Mutating an antibody against a bacterial head-tail adaptor protein

The target is a head-tail adaptor protein from bacteria: MDELILLVQEAYSKDDIGQMIPQRTERAVWATLKSVTRAEWSNAGEMGMKPQLVAITPYVNYEGETTVIIGTDTPIEFSVYRTFHSTVDDTMELYLERKVGNDG

The starting antibody Fv (heavy chain H:, light chain L:, each numbered sequentially; target residues take no prefix): VH: QVQLVQSGAEVKKPGSSVKVSCKASGGSFKNVAISWVRQAPGQGLEYLGWIEPLSGLTKYNEKFKGRVTITADKSTSTAYMELSSLRSEDTAVYYCARHSMVFRRNEPWDVYWGQGTMVTVSS VL: DVVMTQSPLSLPVTLGQPASISCRSSQSLLLGKYFKMLYWFQQRPGQSPRRLIYKASNRYSGVPDRFSGSGSGTDFTLKISRVEAEDVGVYYCMQSFSIIPTFGQGTKLEIK

Every structure and outcome here is a computer prediction, not a laboratory measurement.

Q: L:Ile99, in CDR-L3, rests against the target's Asp2 and Trp30. Does L:Ile99→Pro improve binding?

A: No; predicted binding is neither better nor worse. Proline meets the same residues, so either nonpolar side chain seems able to cover this patch. The starting design remains the running best.

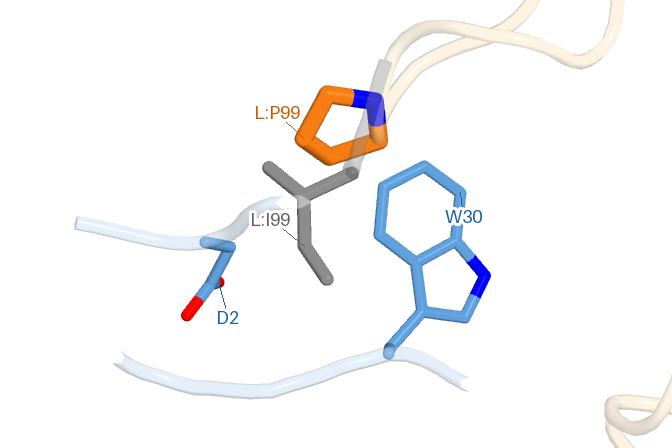
L:Ile99→Pro beside Asp2 and Trp30, with the old side chain gray, the new one orange and target residues blue. Dashes in these pictures mark polar contacts in a single prediction; some don't hold up in repeat predictions, and the text doesn't count them.

Q: L:Leu30, in CDR-L1, only grazes Thr72. Does L:Leu30→Phe affect how the antibody binds?

A: It doesn't appear to in the prediction. The ring also just brushes Thr72. Elsewhere, H:Phe103 settles against Trp30 and the backbone of L:Phe97 hydrogen-bonds to it, without evident benefit.

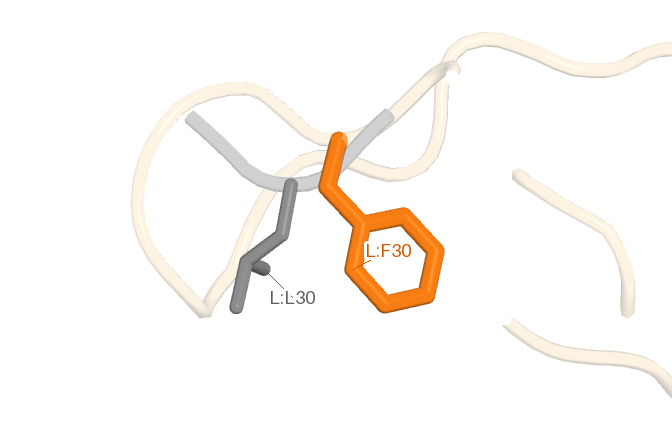
L:Leu30→Phe, with no target residue near enough to draw.

Q: L:Ser28, in CDR-L1, has only faint contact with Thr72 and Asp73. Would L:Ser28→Arg bind less well than the running best?

A: No, it is expected to bind about as well. Arginine forms a salt bridge with Asp73, but the cost of shedding water and ordering a long side chain may cancel the attraction.

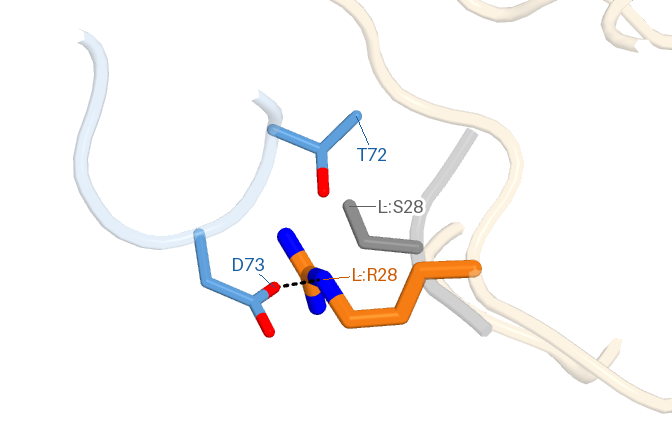
L:Ser28→Arg with Thr72 and Asp73.

Q: L:Leu31, in CDR-L1, lies against Leu4 and Leu6. I'm deciding whether to order L:Leu31→Tyr. Does it bind better or worse than the running best?

A: Neither; it is predicted to be about the same. Tyrosine keeps those contacts, reaches Ile5 and Thr72, and hydrogen-bonds to the backbone of Leu4 and Ile5. However, L:Phe35 leaves Glu26 and Ala28, and H:Arg104 loses its salt bridge with Glu63, so gains and losses may balance.

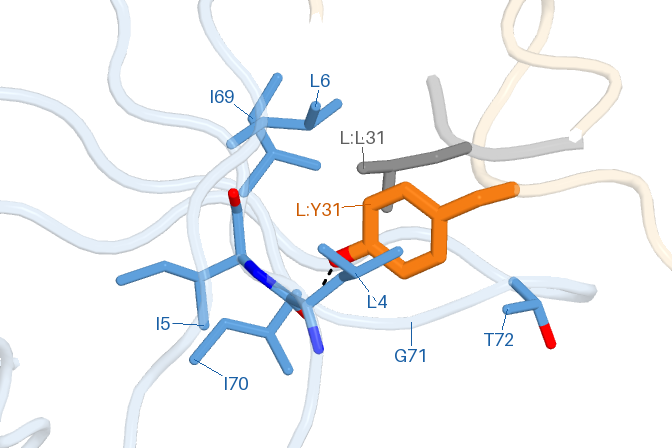
L:Leu31→Tyr among target residues including Leu4, Ile5, Leu6 and Thr72.

Q: L:Ser28→Thr replaces the serine that skims Thr72 and Asp73. Keep or toss, binding-wise?

A: Either, as computed binding is unaffected. Threonine makes no lasting contact with the target, which suggests that serine's light touch contributes little in this design.

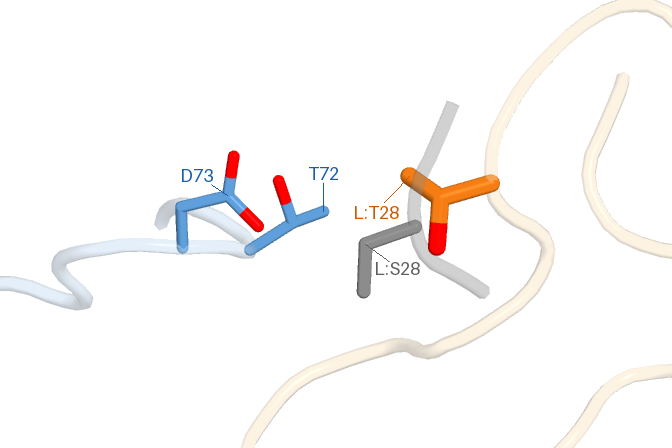
L:Ser28→Thr, shown with Thr72 and Asp73.

Q: L:Ser98, in CDR-L3, scarcely reaches Trp30. Is L:Ser98→Asp an improvement?

A: No; modelled binding stays level. Aspartate is similarly marginal against Trp30, and its charge finds no target partner. The bridge from H:Arg104 to Glu63 disappears at no apparent cost, hinting that it is dispensable.

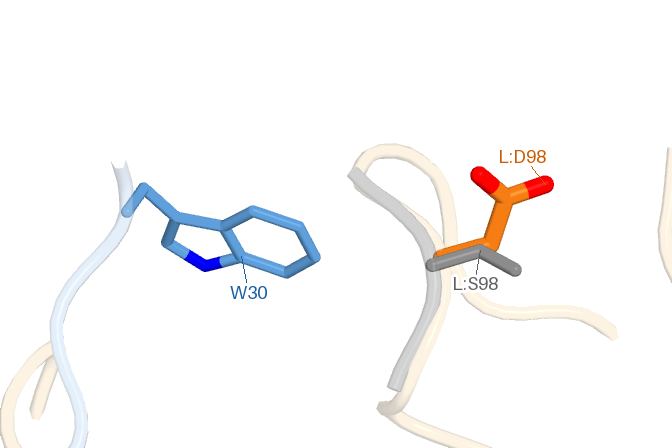
L:Ser98→Asp near Trp30.

Q: H:Val102, in CDR-H3, sits against Arg27 and Val29. Can you tell me whether H:Val102→Gln affects binding?

A: It is not predicted to. Glutamine stays against Arg27 and hydrogen-bonds to it but gives up Val29, while H:Asn31 loses its hydrogen bonds to Asn61 and the Val60 backbone. This looks like an even trade.

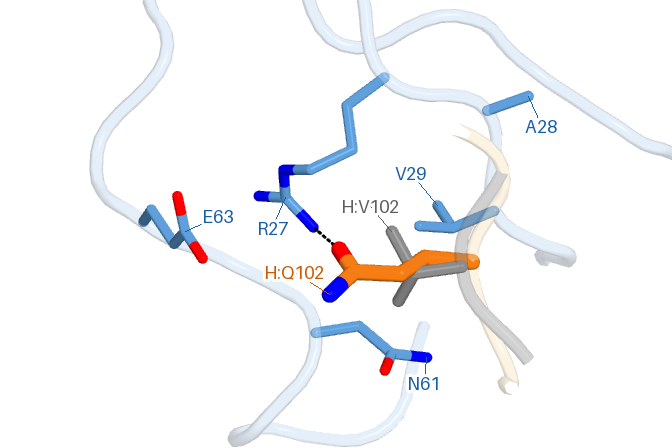
H:Val102→Gln with Arg27, Ala28, Val29, Asn61 and Glu63.

Q: L:Leu30→Asp puts a charge where leucine brushes Thr72. Would it bind less well than the running best?

A: No, about as well, by prediction. Aspartate hardly engages Thr72, and L:Phe35 slips off Ala28. Leucine's hydrophobic character seems unnecessary here.

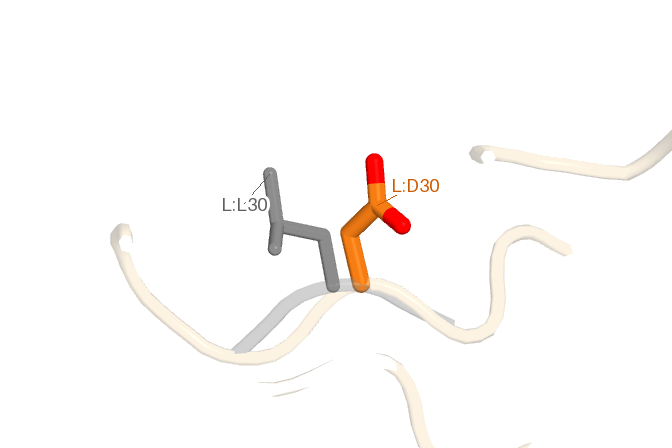
L:Leu30→Asp, with the target too distant to be drawn.

Q: H:Met101, in CDR-H3, leans on Trp30. If I order H:Met101→Val, should I expect better or worse binding?

A: Neither; the prediction is about the same. The shorter valine only skirts Ala28, Val29, Trp30 and Asn61. A new hydrogen bond from H:Glu52 to Asn61 may make up for the looser packing.

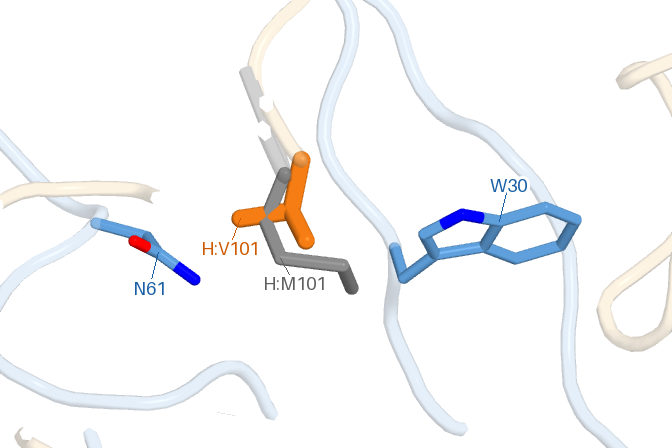
H:Met101→Val beside Trp30 and Asn61.

Q: L:Leu30→His replaces the leucine at the fringe of Thr72. Keep or toss?

A: Either; predicted binding is unchanged. Histidine also makes only glancing contact with Thr72, probably too little for its polar ring to matter. The running best is still the starting design.

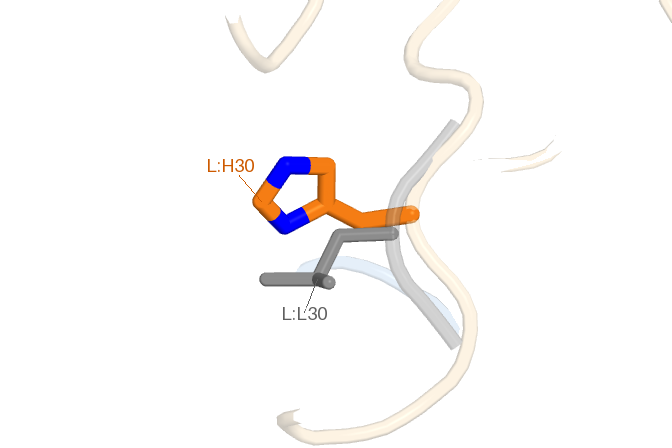
L:Leu30→His, with no target residue in drawing range.

Q: L:Leu30→Thr puts a small polar side chain where leucine grazes Thr72. Does it represent an improvement?

A: Yes, a predicted improvement, and it becomes the running best. Threonine itself hardly meets Thr72, so direct contact doesn't explain the gain. In the heavy chain, H:Glu52 now rests on Pro58, and H:His99 and H:Phe103 on Trp30. Unlike leucine, phenylalanine, aspartate and histidine, threonine branches at its beta carbon, which might reshape the loop and reseat the antibody.

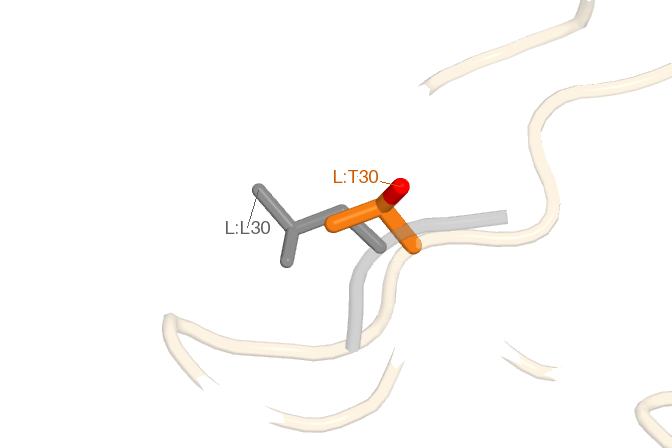
L:Leu30→Thr, with no target residue close enough to show.

Q: H:Lys59, in CDR-H2, forms a salt bridge with Asp2. With L:Thr30 carried forward, does H:Lys59→Gly affect binding?

A: Apparently not, in the model. Glycine holds no stable contact with the target, so the bridge probably adds little net attraction. The running best keeps its lysine.

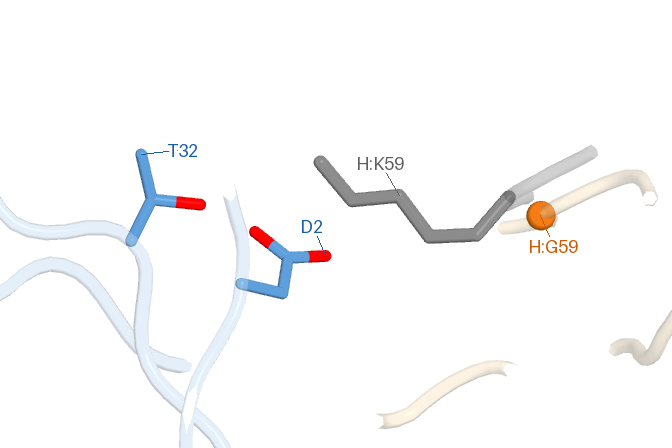
H:Lys59→Gly with Asp2 and Thr32.

Q: L:Ser96, in CDR-L3, hydrogen-bonds through its backbone to Trp30. Would L:Ser96→Thr bind less well than the running best?

A: No, it is predicted to bind better, and it joins L:Thr30 in the running best. Threonine makes the same backbone bond, so the contacts leave the gain unexplained. Its extra methyl group may steady the loop.

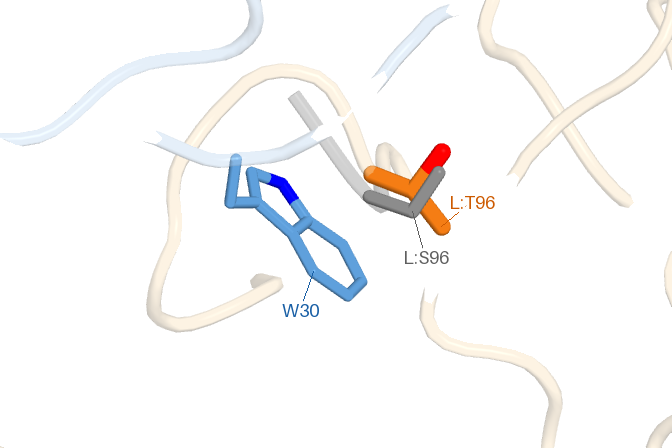
L:Ser96→Thr next to Trp30.

Q: In the running best, L:Ser28 now hydrogen-bonds to Asp73. I'm considering ordering L:Ser28→Asn. Does it bind better or worse?

A: Better; computed binding improves, and the mutation is carried forward. Asparagine keeps a hydrogen bond to Asp73, lies against Thr72 and bonds to that residue through its own backbone. Engaging both neighbours may be what helps. Arginine and threonine did not do so, but they were tried in the starting design, so the comparison is imperfect.

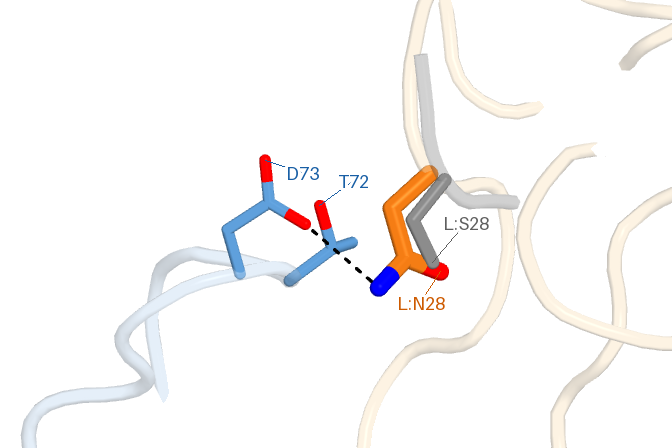
L:Ser28→Asn beside Thr72 and Asp73.

Q: L:Tyr34, in CDR-L1, makes slight contact with Glu26. L:Tyr34→His: keep or toss, binding-wise?

A: Either, since expected binding is unaffected. Histidine is just as peripheral to Glu26, probably too loosely placed for a useful polar interaction. Tyrosine stays.

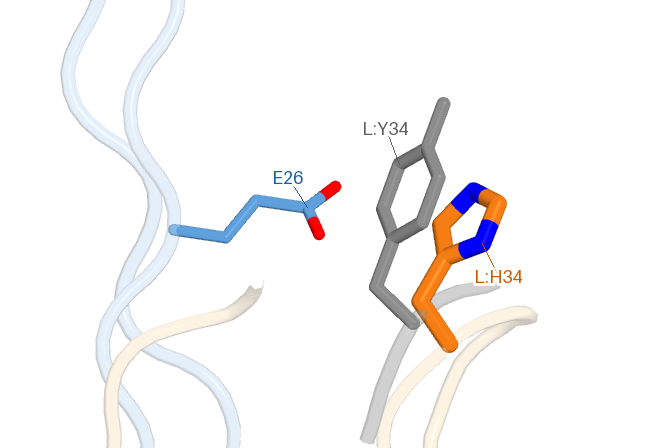
L:Tyr34→His near Glu26.

Q: H:Asn31, in CDR-H1, hydrogen-bonds to Asn61 and the backbone of Val60. Does H:Asn31→Gly improve binding?

A: No; it is predicted to be neither better nor worse, and asparagine stays. Glycine loses those bonds and merely brushes Asn61, while H:Val102 gains contact with Asn61 and may compensate.

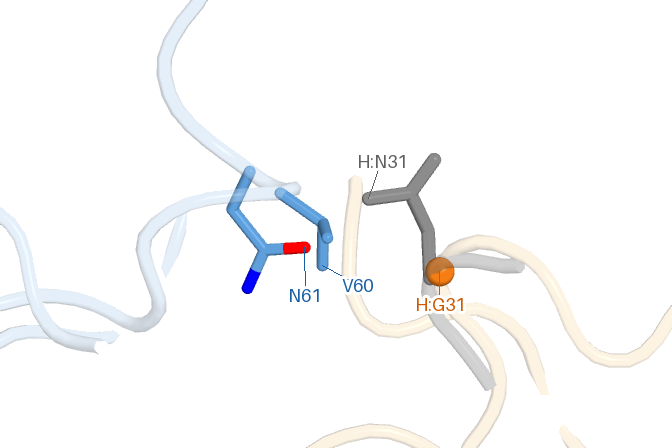
H:Asn31→Gly with Val60 and Asn61.

The overall best carries L:Ser28→Asn + L:Leu30→Thr + L:Ser96→Thr and is predicted to bind far better than the start, with a confidently modelled interface: VH: QVQLVQSGAEVKKPGSSVKVSCKASGGSFKNVAISWVRQAPGQGLEYLGWIEPLSGLTKYNEKFKGRVTITADKSTSTAYMELSSLRSEDTAVYYCARHSMVFRRNEPWDVYWGQGTMVTVSS VL: DVVMTQSPLSLPVTLGQPASISCRSSQNLTLGKYFKMLYWFQQRPGQSPRRLIYKASNRYSGVPDRFSGSGSGTDFTLKISRVEAEDVGVYYCMQTFSIIPTFGQGTKLEIK

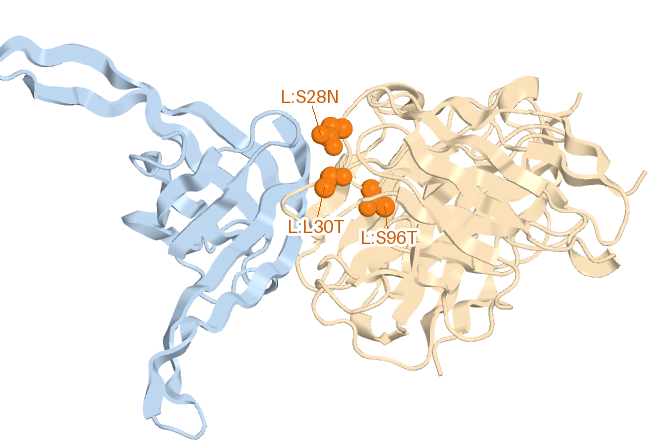
The whole final complex, with the target pale blue, the antibody pale orange and the side chains that differ from the start as orange spheres.

What does this target want from a binder? The predictions favor a largely nonpolar and aromatic cover over its strands. H:His99, H:Met101, H:Phe103 and L:Ile99 surround Trp30, while L:Leu31, L:Phe35, L:Met37 and L:Phe97 cover the stretch from Leu4 to Leu6. H:Phe103 pairs backbone to backbone with Ala28, as L:Phe97 does with Leu4, and the backbones of L:Thr96 and L:Ser98 hydrogen-bond to Trp30. Several of these positions are never mutated, so their importance is inferred from contacts alone.

The predicted gains come from small polar side chains in the light-chain loops: threonine at L:30 and L:96, perhaps for loop shape, and asparagine at L:28 to meet Thr72 and Asp73. No mutation is predicted to weaken binding, so what to avoid is mostly wasted effort. Larger rings at L:30 or L:31 and added charges at L:28, L:30 or L:98 bring no computed benefit, and the salt bridges to Asp2 and Glu63 each appear expendable. The predictions favor keeping the cover over Trp30 and Leu4 and refining the loops around it.